# Substitutions in a minibinder against an N-acetyltransferase domain-containing protein

Target sequence: MITIKGDYELDDDRTRVDTDVVWDFMATEAYWARWRERSDVEAQLAAAWRIVGVYEKSSGRMVGYARAISDGVSLAYLADVFVLGSARGNGLGKALVHEMIENGSGAKMRWMLHTSDAHGLYAQFGFGAPDSTYLERPSQR

Starting binder, 66 residues: SWIELLKELYKNFSLEQVVSDAMHAFGTKTEEELDKYLSENEDDEEVMEKLQDVVDDMMISAQNRQ

The two are predicted to dock like this:
């Protein structure tokens, strides 16, 4: 499924994903993700329920990415959302979140994510703090 | 200056590329060029919206902290 955003298109066809672009971002700019090896990133791509890539229409170059973990029924986890610095300033971050959460078969599911700095941005999509029934066991890495 | 304002706004968020991303988004080659451009266009809603989009795209790119 393709959604047009100005000079870019969002596409959930995972065969278009440029693994080198994703790996390069995770190994350099994603300070929270630097523990992953390339094979971990490849395994996550293969296991994902949905991948949305952002592509520059003129070149086909990949400039953005989002990954979802789900069984496709009741809940999903949004992971590894990014827009490359060269494409920032074009509304692509919000377009990625909208495409993943609101435009597709996951539109009625419960969505979860972690964010350090984007709480206000995600609140625009209906995200809020979990209630008191939520428990998390921190990563052992 | 706009450069100092941008750096101050995001010094606590581990996103230290805001000036570089804004320079690219507005097609400027130096911080001085960016600061001049933003100062000359601070009342232009489209310019300020694009600046906000730079910030939003940076913040969303840090969302998977674990």
């Amino acid at each position: 499924m393709i959604t047009i955003k100005g000079d870019y298109e969002l596409d959930d066809d995972r065969t278009r994903v440029d693994t080198d672009v994703v790996w390069d971002f995770m190994a350099t700019e994603a300070y929270w993700a630097r523990w992953r090896e390339r094979s971990d990133v490849e395994a996550q791509l293969a296991a994902a329920w949905r991948i949305v890539g952002v592509y520059e229409k003129s070149s086909g170059r990949m400039v953005g990415y989002a990954r979802a973990i789900s069984d496709g029924v009741s809940l999903a986890y949004l992971a590894d959302v990014f827009v490359l610095g060269s494409a920032r300033g074009n509304g692509l971050g919000k377009a990625l979140v909208h495409e993943m959460i609101e435009n597709g078969s996951g539109a009625k599911m419960r969505w979860m994510l972690h964010t350090s700095d984007a709480h206000g941005l995600y609140a625009q999509f209906g995200f809020g703090a979990p209630d008191s029934t939520y428990l998390e066991r921190p990563s052992q890495r | 200056s706009w450069i100092e304002l941008l750096k101050e706004l995001y010094k606590n968020f581990s996103l230290e590329q805001v000036v570089s991303d804004a320079m690219h988004a507005f097609g400027t080659k130096t911080e001085e060029e960016l600061d001049k451009y933003l100062s000359e266009n601070e009342d232009d809603e489209e310019v300020m919206e694009k600046l906000q989009d730079v910030v939003d795209d940076m913040m969303i790119s840090a969302q998977n902290r674990q």

The binder's fourth helix lies along the target's R88–G91 loop and beside its hydrophobic V81, F82 and L121, while helix 2 reaches target S86 and R88. The binder's C-terminal tail sits among target Y31, W32, D80 and T115.

Nothing here comes from a binding measurement; all structures and effects are predictions. Each trial modifies the best design so far, called the working design. Substituted residues always belong to the binder, and their contact partners to the target.

## 1. D53I + D56L

In helix 4, D53 rests against target G89 and G91, while D56 salt-bridges K94 and touches L121. The variant is predicted to bind more weakly than the starting design. L56 cannot form the bridge, and binder K50 loses its hydrogen bonds to G89 and N90, suggesting that this stretch needs polar partners.

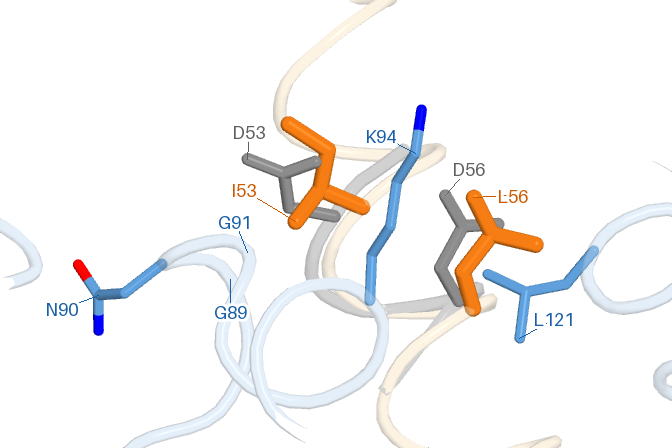
D53I + D56L near target G89 and K94, with old side chains gray, new ones orange and target residues blue. Each close-up shows one of several predicted models, with close polar atoms joined by dashes; only those that persist from model to model count as bonds in the text.

## 2. S14W + R65Q

Loop residue S14 has no stable contact; in the tail, R65 hydrogen-bonds to target Y31 and leans on W32. The pair leaves predicted binding about the same and is not kept. W14 reaches W32 while Q65 only grazes it, so a gain may offset a loss.

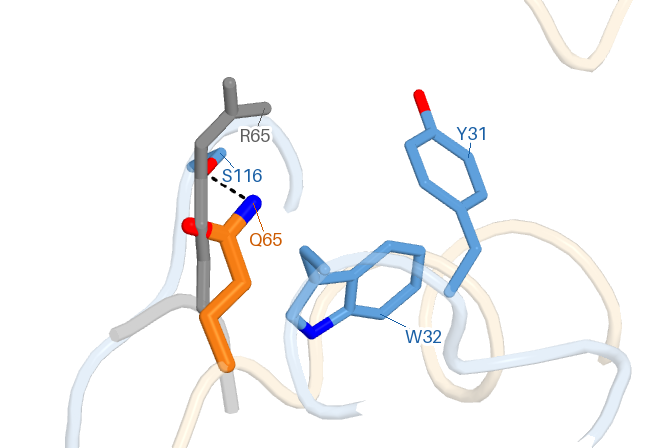
R65Q beside target Y31, W32 and S116.

## 3. M58F + Q63T + R65H

M58 in helix 4 touches target R88. In the tail, Q63 meets V81, T115 and Y122, and R65 meets Y31 and W32. The predicted effect is favorable, and this becomes the working design.

F58 stays against R88, T63 hydrogen-bonds to T115 and S116, and H65 pairs backbones with H114. Binder N64 and Q66 also gain contacts. A better-seated tail is the likely reason, although no substitution is tested alone.

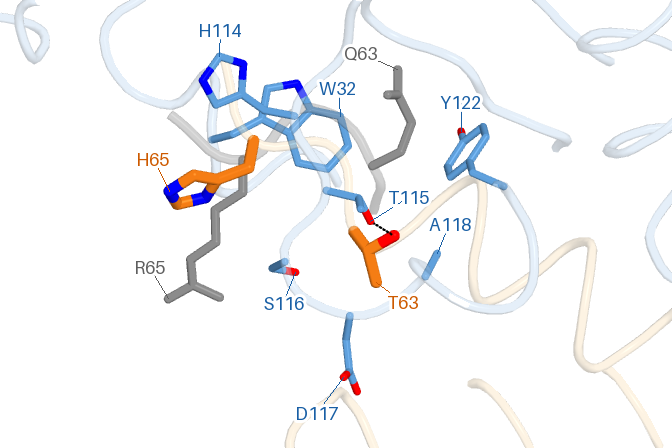
Q63T + R65H along target H114–D117.

## 4. F13Y + M59L + H65P

Loop residue F13 and helix 4's M59 both touch target D117, while H65 lies against H114 and T115. The result is a weaker predicted binder than the working design. Y13 adds a hydrogen bond to D117, but P65 loses the backbone bond to H114 and binder N64 leaves D80. Proline's rigid ring may distort the tail.

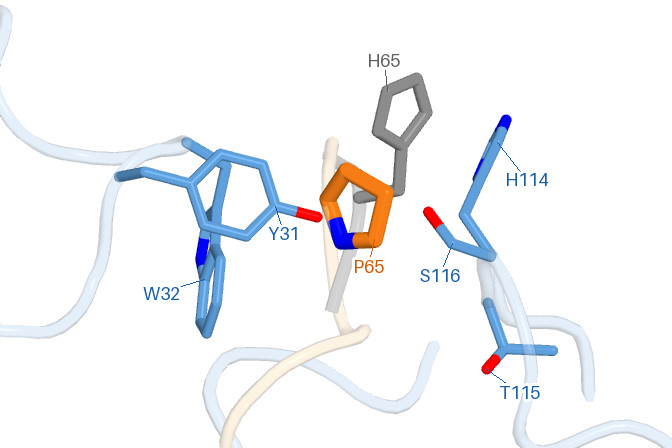
H65P near target W32, H114 and T115.

## 5. H24Q + H65V + Q66W

H24 in helix 2 touches target S86, H65 contacts H114 and T115, and terminal Q66 hydrogen-bonds to W32 and D80. These substitutions weaken modelled binding. Q24 keeps S86 and V65 keeps the H114 backbone bond. W66 lies against I69, Y77 and A79, which may not repay the loss of glutamine's hydrogen bonds.

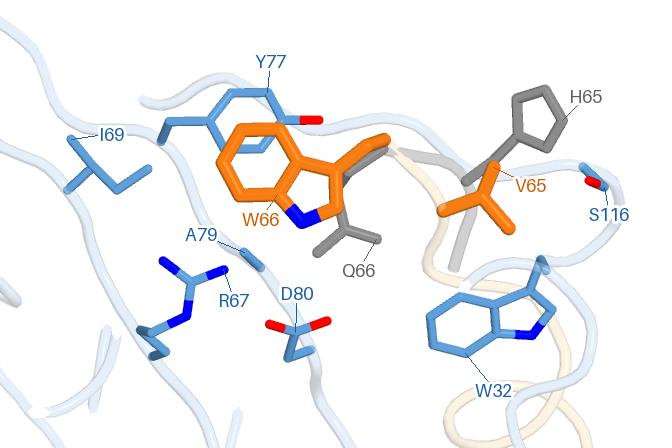
Q66W + H65V among target W32, I69, Y77 and D80.

## 6. M59H + T63Y + N64L

M59 touches target D117, T63 bonds to T115 and S116, and N64 bonds to the backbone of D80 and V81. The computed effect is strongly unfavorable. Y63 moves to W32 and H114, and L64 to I69 and Y77. Added bulk and the loss of asparagine's amide probably displace the tail.

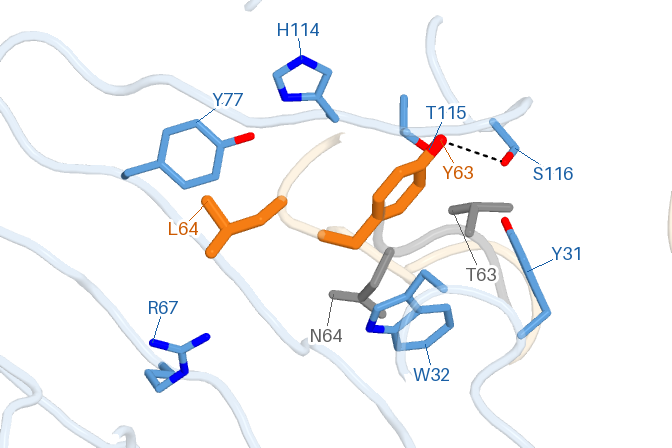
T63Y + N64L near target W32, Y77 and H114, with the old binder overlaid on the new pose.

## 7. F13R + N64S + H65S

F13 contacts target D117, N64 holds D80 and V81, and H65 lies on H114 and T115. This binder is expected to be weaker than the working design. R13 gains a salt bridge to D117, but the hydrogen bonds at binder positions 63 and 64 disappear. Serine may be too short to replace the N64 anchor.

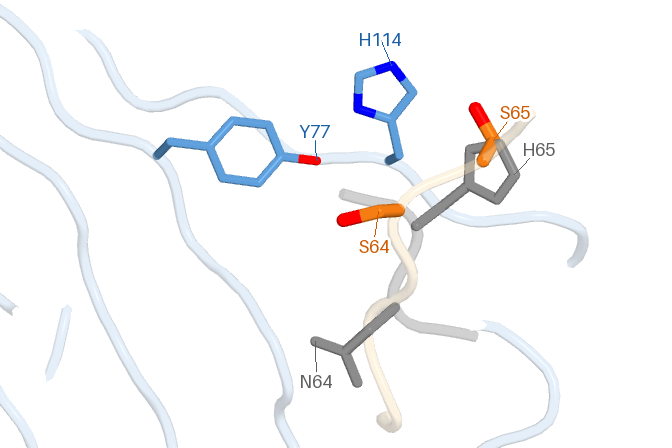
N64S + H65S near target Y77 and H114, with the old binder overlaid on the new pose.

## 8. D21S + K50N + S61F

D21 in helix 2 salt-bridges target R88. In helix 4, K50 bonds to G89 and N90, and S61 to the V83 backbone. Together the substitutions greatly weaken predicted binding. The binder cannot be placed reliably, so its new contacts are unknown; lost polar anchors and crowding at position 61 are plausible causes.

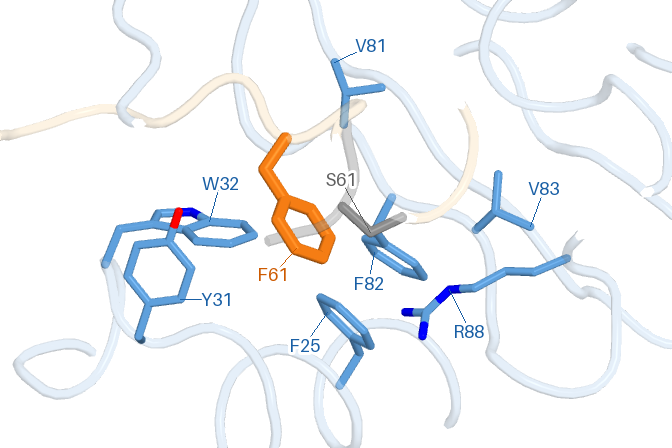
S61F with target F25, W32, F82 and V83.

## 9. D56Q + I60L + S61Y

D56 pairs with target K94, I60 nestles among V81, G93 and L121, and S61 bonds to V83. The modelled effect is very unfavorable. L60 keeps similar neighbors, but Q56 loses the salt bridge, and Y61 reaches F25 and W32 without the V83 bond. Aromatic contact seems a poor exchange for those polar links.

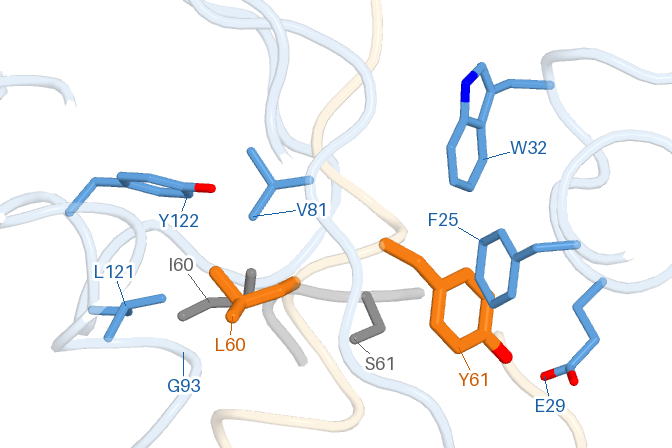
I60L + S61Y among target F25, W32, V81 and L121.

## 10. F13Y + L15G + M59I

F13 and M59 touch target D117, while L15 in helix 2 has no lasting contact. The variant is a stronger predicted binder and becomes the working design.

The Y13 hydroxyl bonds to D117, I59 settles against A118, and G15 stays off the target. Either new contact could help. F13Y also appeared in the weaker trial 4, so its companions evidently matter.

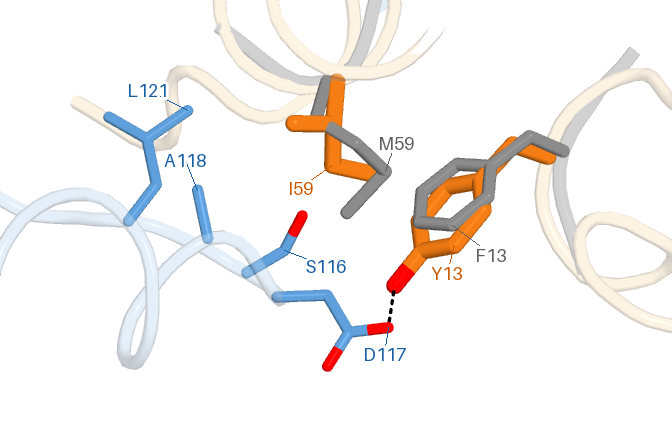
M59I + F13Y beside target D117 and A118.

## 11. I3V + E4K + H65P

I3 and E4 in helix 1 are off the interface; H65 now bonds to target Y31 and touches H114–S116. The set weakens computed binding. V3 and K4 gain no contacts, P65 lacks the Y31 bond, and binder Q66 leaves Y77 and A79. As in trial 4, proline probably unsettles neighboring tail residues.

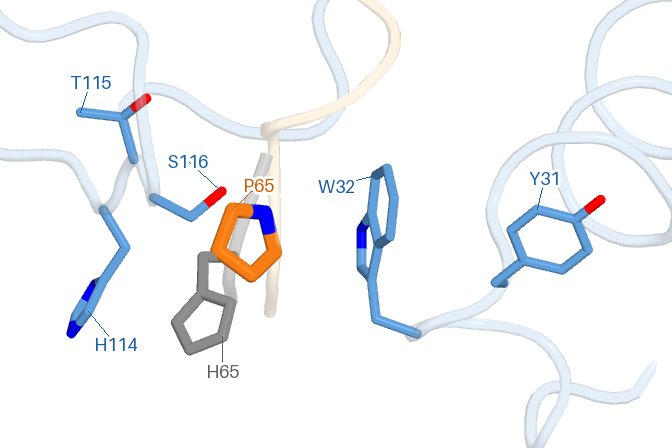
H65P with target Y31, W32 and H114.

## 12. Y37L + E42K + D53N

Y37 in helix 3 and loop residue E42 lack regular partners, while D53 touches target G89 and G91. The predicted effect is roughly neutral, and the working design stays. N53 keeps both contacts, suggesting that its charge is dispensable, although binder K50 loses its hydrogen bonds.

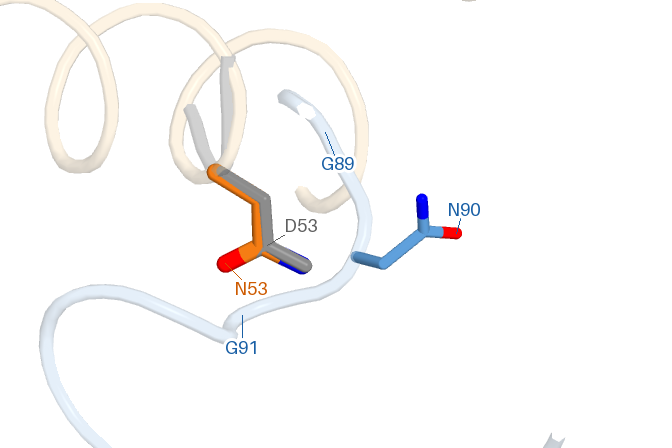
D53N beside target G89–G91.

## 13. S14G + Y37L

Neither S14 nor Y37 consistently touches the target. This binder is predicted to be stronger, and both substitutions are carried forward. The new residues also stay off the interface, so contacts do not explain the gain. Glycine might ease the turn beside binder Y13, but that is speculation.

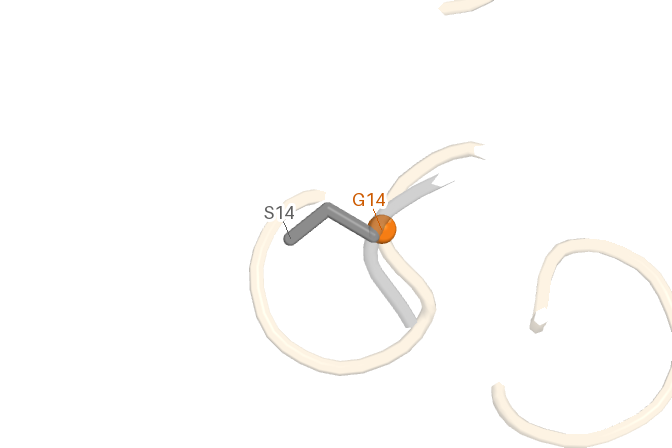
S14G, with no target residue near enough to draw.

## 14. K50T + F58E + T63H

K50 bonds to the target's G89 backbone, F58 brushes R88, and T63 bonds to T115 and S116. The combination sharply weakens predicted binding. E58 gains a salt bridge to R88 and H63 adds hydrogen bonds, but T50 loses its bond and binder N64 loses Y31, D80 and V81 contacts. The larger histidine may pull its neighbor out of place.

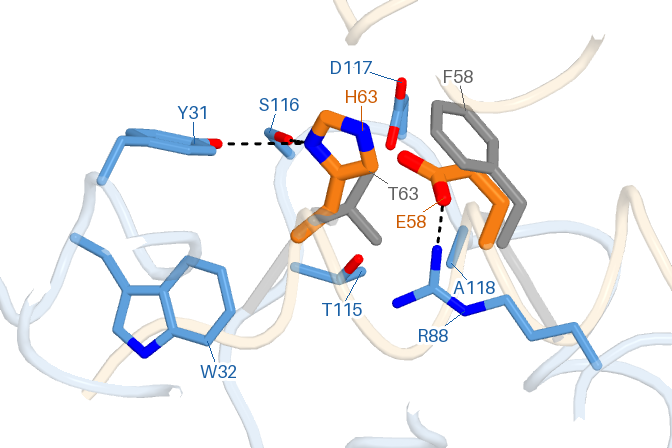
T63H + F58E near target Y31, R88 and S116.

## 15. D21A + F58Y + I59M

D21 salt-bridges target R88, F58 grazes it, and I59 rests on A118. The expected effect is strongly unfavorable. Y58 contacts R88 and M59 shifts to D117, but A21 cannot pair with arginine. Methionine served at position 59 in earlier working designs, making the missing bridge the likelier cause.

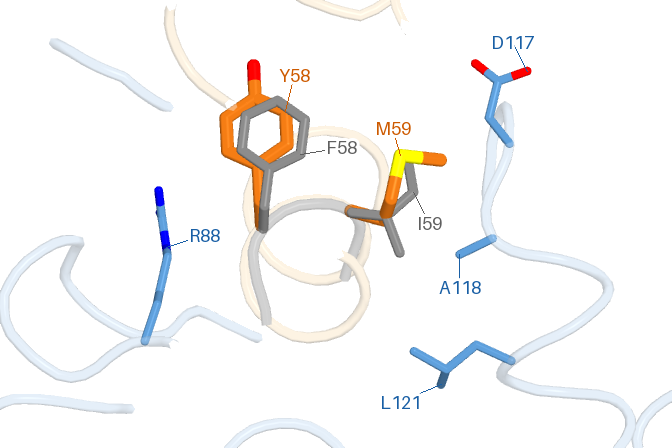
I59M + F58Y beside target R88, D117 and A118.

## 16. V54A + D57N + Q66D

In helix 4, V54 touches target G89 and D57 bonds to the G89 and G93 backbone; Q66 bonds to W32 and D80. The variant is a far weaker predicted binder, with no dependable placement. Backbone NH groups in this target loop may prefer aspartate's charge, and D66 could repel target D80.

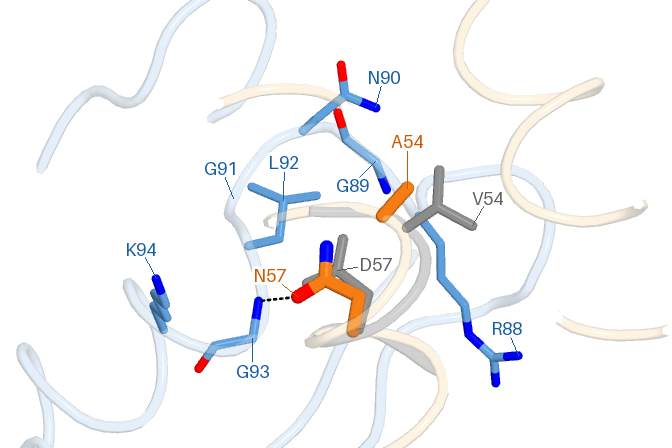
D57N + V54A along target R88–K94.

## 17. D56E + F58M + T63N

D56 pairs with target K94, F58 skims R88, and T63 holds T115 and S116. These changes greatly weaken modelled binding. E56 keeps the bridge and M58 touches R88, but N63 gives up T115 while bonding to S116 and D117. Binder N64 and H65 both lose Y31, again suggesting a shifted tail.

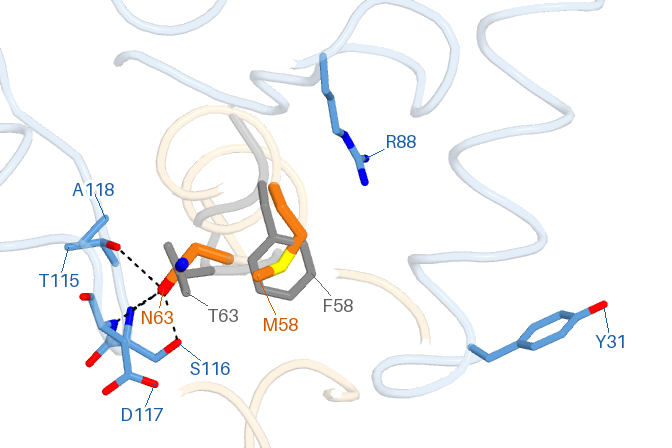
T63N + F58M near target R88 and T115–D117.

## 18. N64Y + H65T

N64 bonds to target Y31, D80 and V81, and H65 to Y31. The computed effect is unfavorable. The residues roughly swap sides, Y64 moving to H114 and T115, and T65 to A79 and D80. Tyrosine probably cannot fit where asparagine sat.

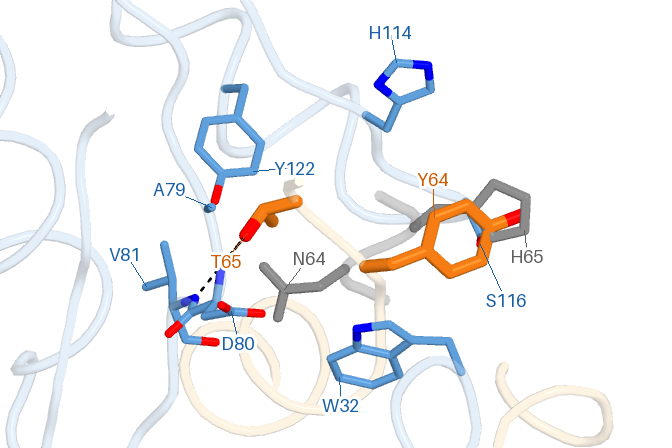
N64Y + H65T among target W32, D80 and H114.

## 19. A25Q + D53E + A62L

A25 in helix 2 grazes target R88 and G89, D53 touches G89 and G91, and A62 ends helix 4 near Y31 and W32. This binder is predicted to be much weaker. Q25 meets G89, E53 keeps its partners and L62 makes only glancing contacts, while binder Q66 loses its D80 bond. Crowding is possible, but the contacts hardly explain so large a drop.

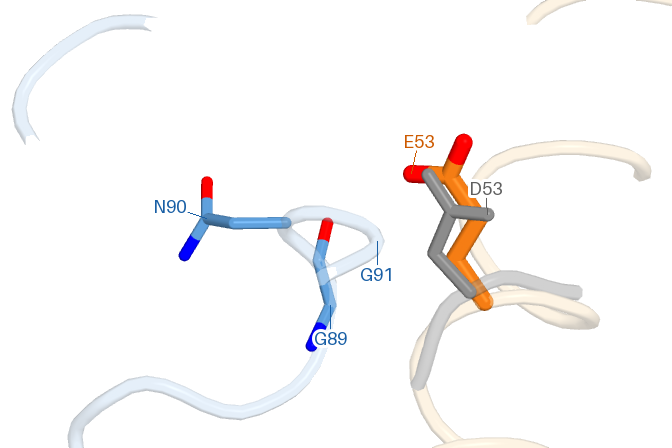
D53E beside target G89–G91.

## What this target wants

The best design comes from trial 13 and is predicted to bind far better than the start. It carries F13Y + S14G + L15G + Y37L + M58F + M59I + Q63T + R65H.

Final sequence: SWIELLKELYKNYGGEQVVSDAMHAFGTKTEEELDKLLSENEDDEEVMEKLQDVVDDFIISATNHQ

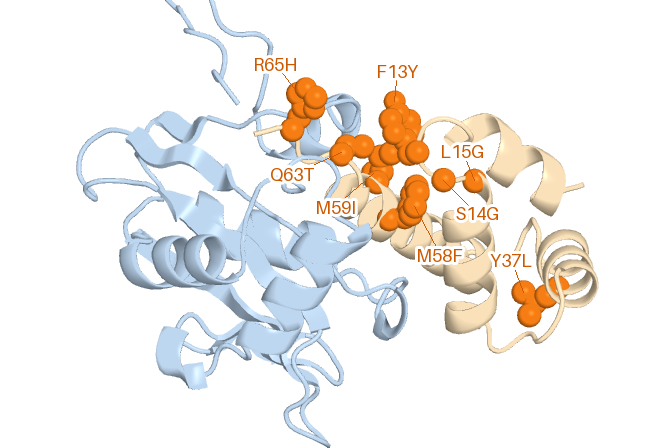
The final complex, with the target pale blue, the binder pale orange and substituted side chains as orange spheres.

The predictions favor a helix held by acidic residues: binder D57 on the backbone of target G89 and G93, D56 against K94, and D21 reaching R88 from helix 2. Branched hydrophobic I59 and I60 cover target A118, V81 and L121, while small, polar S61 bonds to V83 and the Y13 hydroxyl reaches D117.

In the binder's tail, they favor compact T63, the amides of N64 and Q66, and H65, which together link the target's Y31–W32, D80–V81 and H114–S116 segments. Because substitutions came in groups, these individual preferences remain inferences. The modelled results argue against removing the acidic anchors, putting bulky residues at positions 61–64, or placing proline at 65, even where doing so creates new contacts.